Heat shock factor binding protein 1 from Rhabditomorpha presents a long helical surface on which nonpolar side chains are interspersed with glutamines and arginines. A binder has to shield this narrow, greasy stripe from water while accommodating the polar and charged groups along it. The starting design is a helical minibinder of 82 residues. Every structure and binding effect described here is computed, not measured.

Target sequence: MSAGEIKGTETVNLQDQAGANELSTLIQGVLSQTQERFQSLSDQILRRIDEMTKRIDALEKNITELMSENIDQNQP

Starting binder: MSPSSRRRRRRIRREPRRSISRLFEAFADFLSSNLRLFRSIRRSARGSLSSSERRQLDLAIAILSRFLSETHDLAREVLAAI

Computed backbone of the complex, before any changes:
């Protein structure tokens, strides 16, 4: 043991470090997955919202074109 | 589970609220499953956890609990806005 004390906010003995390694690995894996899944959730929701925005934009263009066609037909 | 993934992409036009709701449900299920696991570990291993292990597990439970609560609130607000 080159260091009798582990740097951090609290002191732990070597046995606690060895026993905590397996639980710590599980916890770190779950928290990492949580972060990744939340980012994926956020990206997919933003994509769905963007698709809705594109549908609204297309409808606005269709309405604009319809109004232009009506104006053209009313001006012989 | 492959069929469910394929169906999800094909249904995007029909029910955007339902599609988004399923995304929130999947994330909440992930959180809940791991929260139950960590609470089970804390219960079954009481007394045999070191102070460091207990602190890490309690922190993880608090983080997952906060994510689950915030996910529920966010789902409600997003689905109400669309």
């Amino acid at each position: 043991m080159s260091a009798g004390e582990i740097k951090g906010t609290e002191t732990v003995n070597l046995q606690d470090q060895a026993g905590a390694n397996e639980l710590s690995t599980l916890i770190q894996g779950v928290l990492s997955q949580t972060q990744e899944r939340f980012q994926s959730l956020s990206d997919q929701i933003l994509r769905r919202i963007d698709e809705m925005t594109k549908r609204i934009d297309a409808l606005e263009k269709n309405i604009t074109e319809l109004m232009s066609e009506n104006i053209d037909q009313n001006q012989p | 589970m492959s069929p469910s993934s394929r169906r999800r992409r094909r249904r995007i036009r029909r029910e955007p609220r339902r599609s988004i709701s399923r995304l929130f449900e999947a994330f909440a299920d992930f959180l809940s499953s791991n929260l139950r696991l960590f609470r089970s570990i804390r219960r079954s291993a009481r007394g045999s956890l070191s102070s460091s292990e207990r602190r890490q597990l309690d922190l993880a439970i608090a983080i997952l609990s906060r994510f689950l609560s915030e996910t529920h609130d966010l789902a409600r607000e997003v689905l109400a806005a669309i």

The binder's first helix runs along the target, from P16 against target M52, through I20, F24, F27 and F30, to F38 against target L26, I27 and V30. Its second helix runs back alongside, with E53 and Q56 making hydrogen bonds and L57, A60, I63, L64 and F67 adding nonpolar contacts. Edits always refer to the binder. Each variant is compared with the reference, the best design so far, which is initially the starting design.

E53→D + Q56→F is strongly disfavored by the calculation. In the reference, E53 hydrogen-bonds to the backbone of target A20 and rests against target A20 and L23, while Q56 hydrogen-bonds to target S24. Aspartate has less reach and the phenylalanine ring cannot make the same bond, so both links may be lost. The variant cannot be placed reliably on the target, however, and neither edit can be singled out.

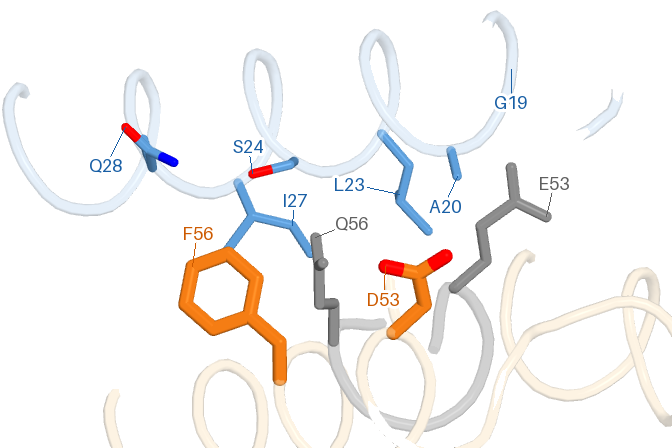
E53→D + Q56→F near target A20, L23, S24 and I27, with old side chains gray, new ones orange and target residues blue. The close-ups each come from a single predicted structure, whose polar contacts are dashed; a bond that most other predictions lack is treated as absent in the text.

S19→G is computed to be neutral, and the reference stands. The serine, in the first helix, hydrogen-bonds to target R48, whereas glycine only grazes that residue. The bond appears to contribute little, as is common where water can take its place.

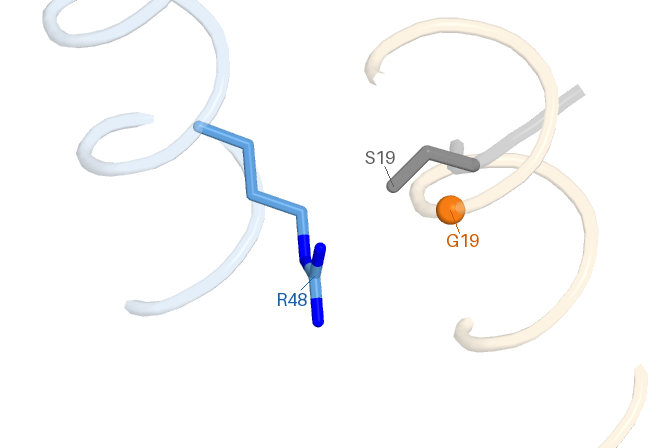
S19→G beside target R48, with the old binder overlaid on the new pose.

The calculation strongly disfavors F27→L + L64→M. F27 lies mid-interface against target T34, R37, F38 and L41, and L64 meets target V30 and L31 from the second helix. No dependable bound arrangement emerges for the variant. Leucine may cover the ring's broad patch poorly, or flexible methionine may fit less well at position 64.

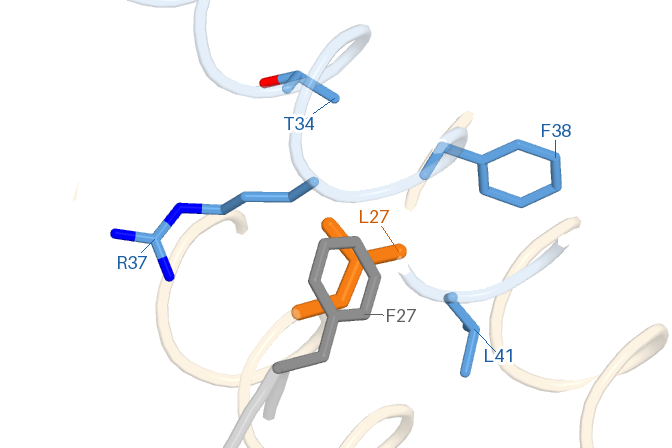
F27→L among target T34, R37, F38 and L41.

I12→N + F38→W is computed to be highly unfavorable. Binder I12 only brushes target R55, while binder F38, farther along the first helix, sits against target L26, I27 and V30. Crowding by the larger indole is a plausible cause, but the variant's placement is uncertain and the asparagine may contribute.

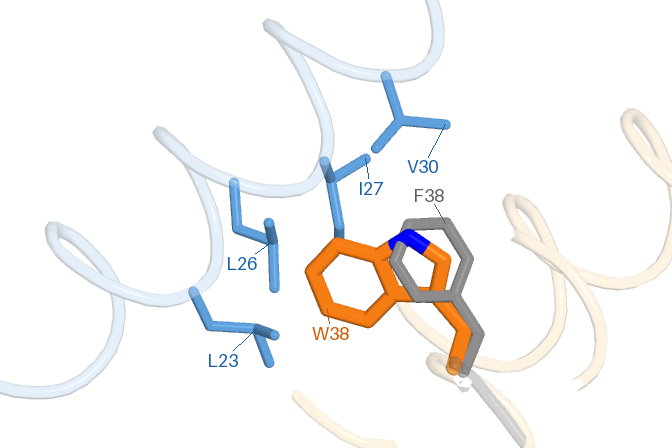
F38→W overlaid on the earlier pose, near target L23, L26, I27 and V30.

F24→Y + F27→M makes essentially no computed difference and is not retained. Tyrosine keeps the contacts with target L41 and I45, and methionine keeps those with target T34, R37, F38 and L41, although binder I63 loses touch with target L31. Position 27 thus appears not to require a ring if a long, adaptable side chain covers the same surface.

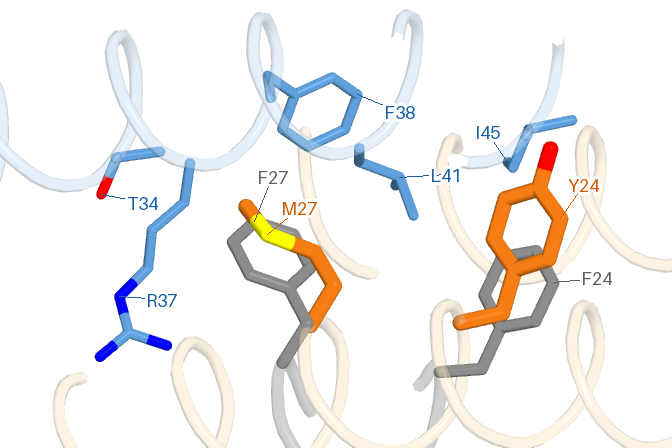
F24→Y + F27→M against target T34, R37, F38, L41 and I45.

On its own, F38→L is disfavored by the calculation. Where the phenylalanine spans target L26, I27 and V30, leucine makes only a glancing contact with target I27. Both side chains are hydrophobic, so the likely deficit is reach: leucine leaves much of this aliphatic patch uncovered.

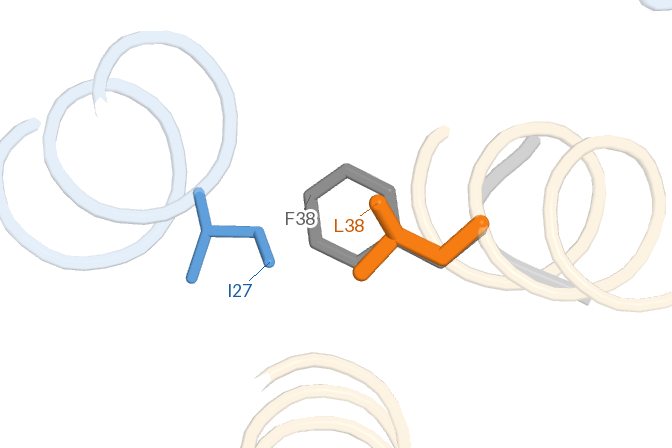
F38→L beside target I27, with the old binder overlaid on the new pose.

For I12→D + L64→I, the computed outcome is about level with the reference, which stays. Aspartate gives up the marginal contact with target R55. Isoleucine keeps target L31 and trades target V30 for T34, suggesting that position 64 tolerates a differently branched side chain of the same size.

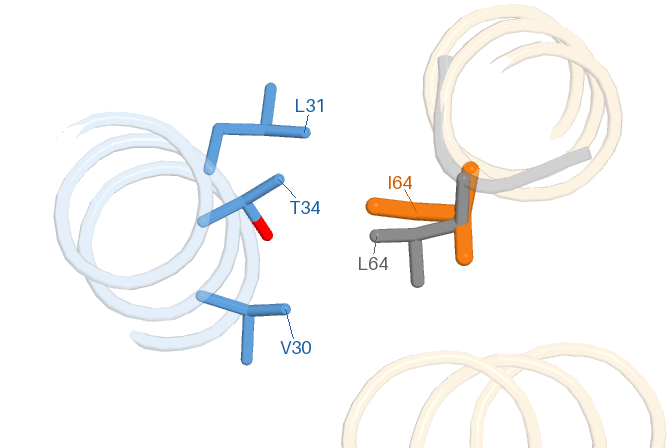
L64→I near target V30, L31 and T34, with the old binder overlaid on the new pose.

R9→W + I12→D is neither favored nor disfavored by the calculation, and neither edit is kept. R9, early in the first helix, has no consistent partner, and tryptophan just reaches target I56. Here D12 lies against target R55 and forms a salt bridge with it. The cost of stripping water from the charges may offset their attraction.

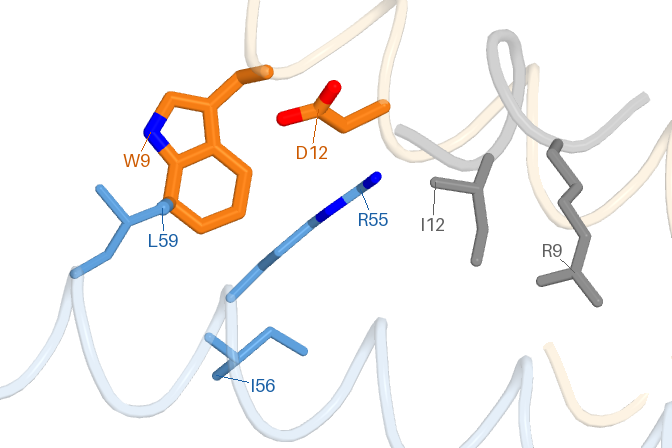
R9→W + I12→D near target R55, I56 and L59, with the old binder overlaid on the new pose.

L23→D is computed to be neutral and is set aside. The leucine's contact with target Q44 becomes a hydrogen bond, the binder shifts, and its L74 meets target I45. Because position 23 faces a polar amide, it can plausibly use either kind of side chain.

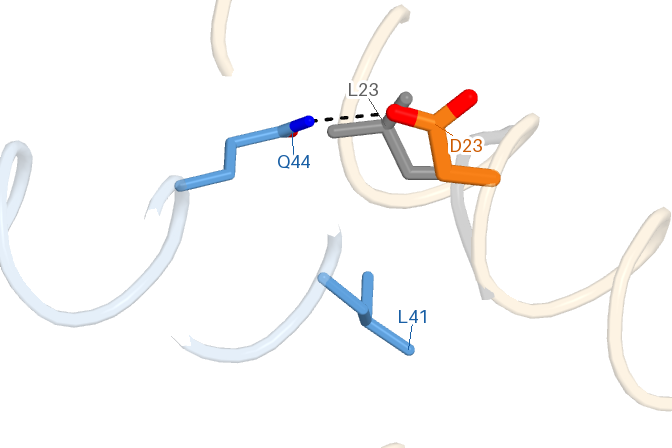
L23→D near target L41 and Q44, with the old binder overlaid on the new pose.

A60→L is heavily disfavored by the calculation. The alanine's methyl group, on the second helix, lies directly against target I27, and with leucine there is no trustworthy model of the complex. The helices probably approach too closely here for a larger side chain, even a hydrophobic one.

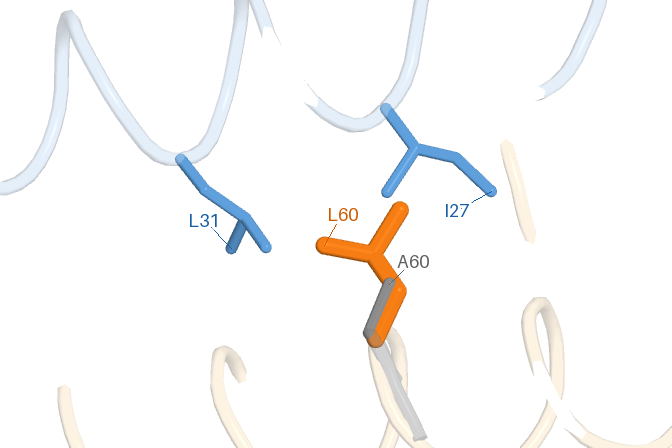
A60→L overlaid on the earlier pose, near target I27 and L31.

The pair F30→L + L57→S is computed to be very unfavorable. F30 covers target Q33, T34 and R37 from the first helix, and L57 covers target I27 from the second. The variant's binding position is unresolved. Both edits remove nonpolar surface, and either or both could account for the result.

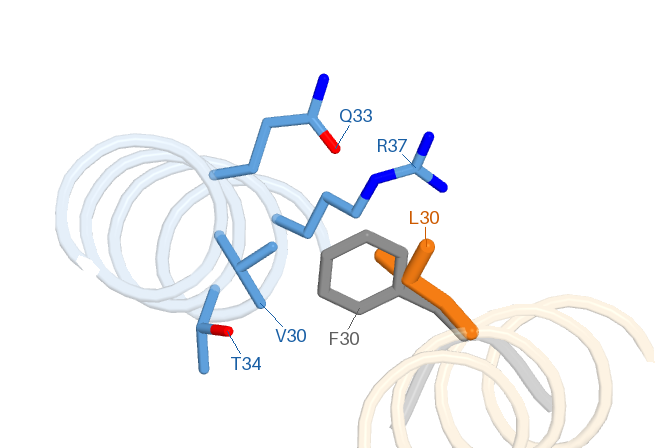
F30→L overlaid on the earlier pose, near target V30, Q33, T34 and R37.

F30→W + Q56→E is favored by the calculation and becomes the reference. Tryptophan retains target Q33, T34 and R37 and extends to V30. Glutamate preserves the hydrogen bond to target S24 and now also lies against target S24 and I27. Elsewhere, binder I41 gains target L23 as E53 loses it, and binder L74 gains target F38. Wider coverage with the hydrogen bond intact is a reasonable explanation, though the edits' shares are unknown.

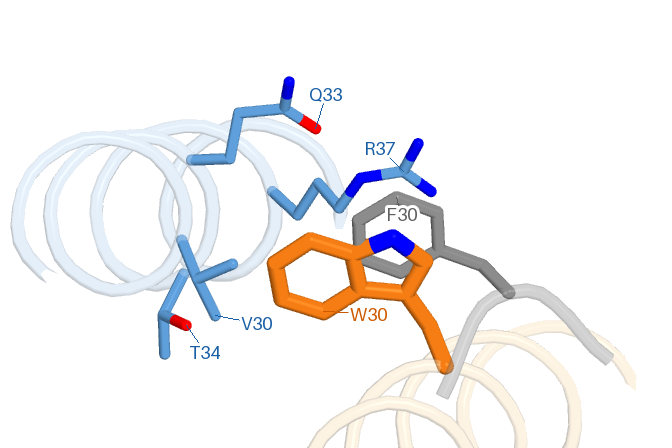
F30→W against target V30, Q33, T34 and R37.

F27→H leaves the computed outcome about unchanged, so phenylalanine stays. Histidine holds target R37, F38 and L41 but not T34, while binder R9 and I12 pick up target I56. A flat, more polar ring seems able to cover enough of this partly polar patch.

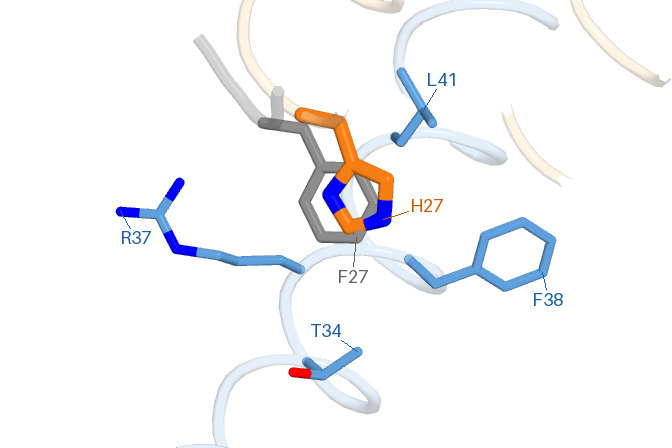
F27→H among target T34, R37, F38 and L41.

The calculation favors E53→Q + F67→Y, and both second-helix edits are carried forward. Glutamine remains against target A20 without the backbone hydrogen bond, so that bond seems dispensable in this setting. F67 contacts only target T34 in the current reference, whereas tyrosine reaches target F38 as well. This aromatic contact may help, as may removing the charge at position 53, but the effects are not separated.

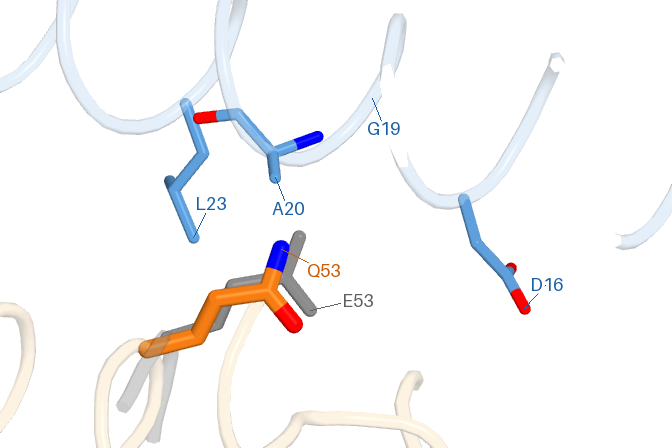
E53→Q near target D16, G19, A20 and L23.

F24→M + W30→N is computed to be unfavorable. Methionine keeps target I45 but loses L41. Asparagine retains only target R37, giving up the tryptophan's contacts with target V30, Q33 and T34. Thinner coverage of the central stripe probably explains the decline, with either lost ring a possible contributor.

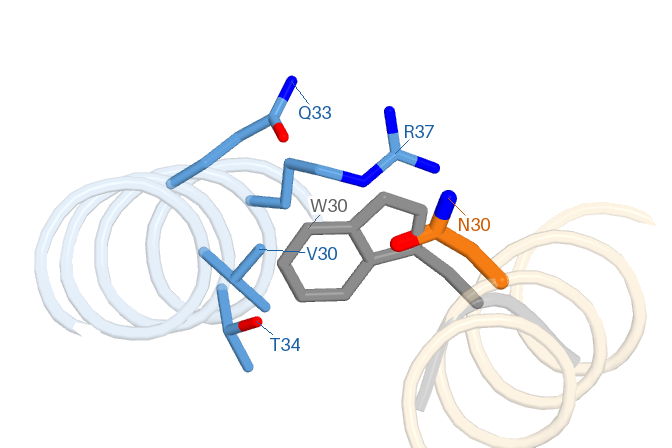
W30→N near target V30, Q33, T34 and R37.

P16→T is computed to be favorable and enters the reference. Proline contacts target M52, and threonine contacts both target R48 and M52. Binder I12 gains target M52 and E15 forms a salt bridge with target R55, while I12 loses target L59 and F27 loses target T34. Proline lacks the backbone amide hydrogen that helices use for bonding, so replacing it may let this part of the first helix settle better against the target.

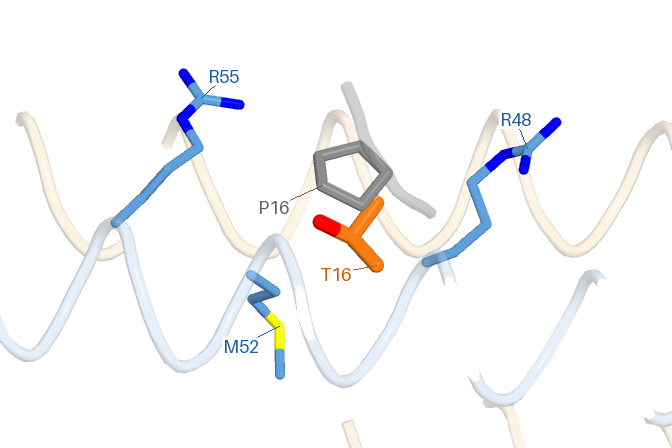
P16→T near target R48, M52 and R55.

With S19→N, the calculation shows no appreciable change, and serine is retained. Its hydrogen bond to target R48 gives way to a faint contact from asparagine. As with glycine, losing the bond appears to cost little.

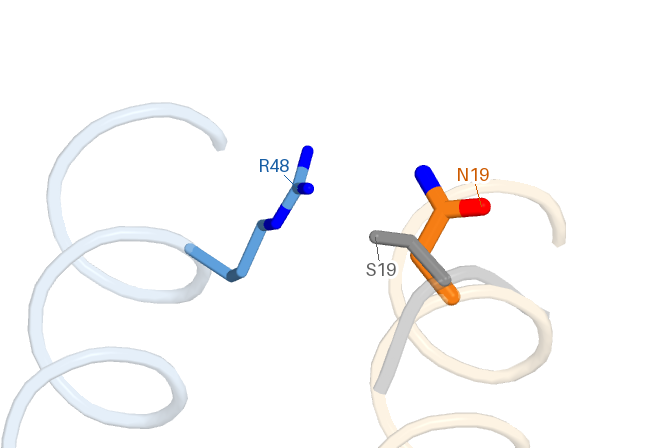
S19→N beside target R48.

The best design carries P16→T + F30→W + E53→Q + Q56→E + F67→Y. It is strongly favored over the starting design by the calculation, and its interface is predicted with confidence.

Final binder: MSPSSRRRRRRIRRETRRSISRLFEAFADWLSSNLRLFRSIRRSARGSLSSSQRRELDLAIAILSRYLSETHDLAREVLAAI

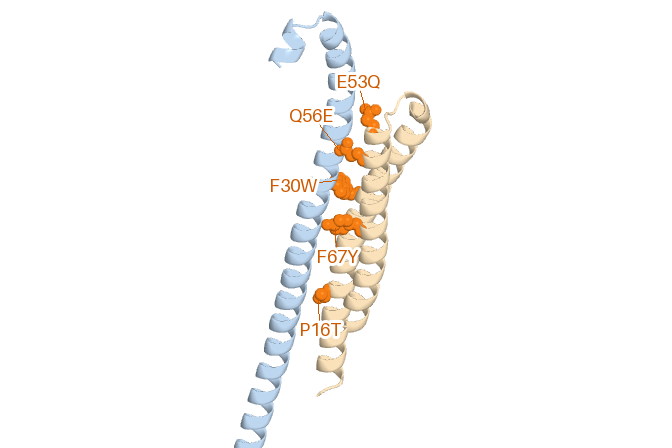
The whole final complex, with the target pale blue, the binder pale orange and side chains that differ from the start shown as orange spheres.

The predictions favor a binder that covers the target's nonpolar stripe with side chains sized to each spot. On the first helix, that means phenylalanine rather than leucine at position 38, over target L26, I27 and V30, and threonine rather than proline at 16, by target R48 and M52. Paired edits further suggest a large aromatic at 30 and phenylalanine or tyrosine at 24. Position 27 spans target R37, F38 and L41 with phenylalanine, methionine or histidine. On the second helix, the predictions favor a small residue at 60, supported by aliphatic side chains at 57 and 64. Glutamate at 56, bonding to target S24, glutamine at 53 and tyrosine at 67 all belong to favored pairs.

The changes the predictions most clearly warn against are added bulk at binder position 60 and reduced reach at 38. Tryptophan at 38, leucine at 27, smaller residues at 30 or 57 and phenylalanine at 56 are suspect, though each is seen only alongside another edit. Binder positions 9, 19 and 23 tolerate the substitutions tried, and a new hydrogen bond or salt bridge at the edge of the interface does not necessarily improve predicted binding.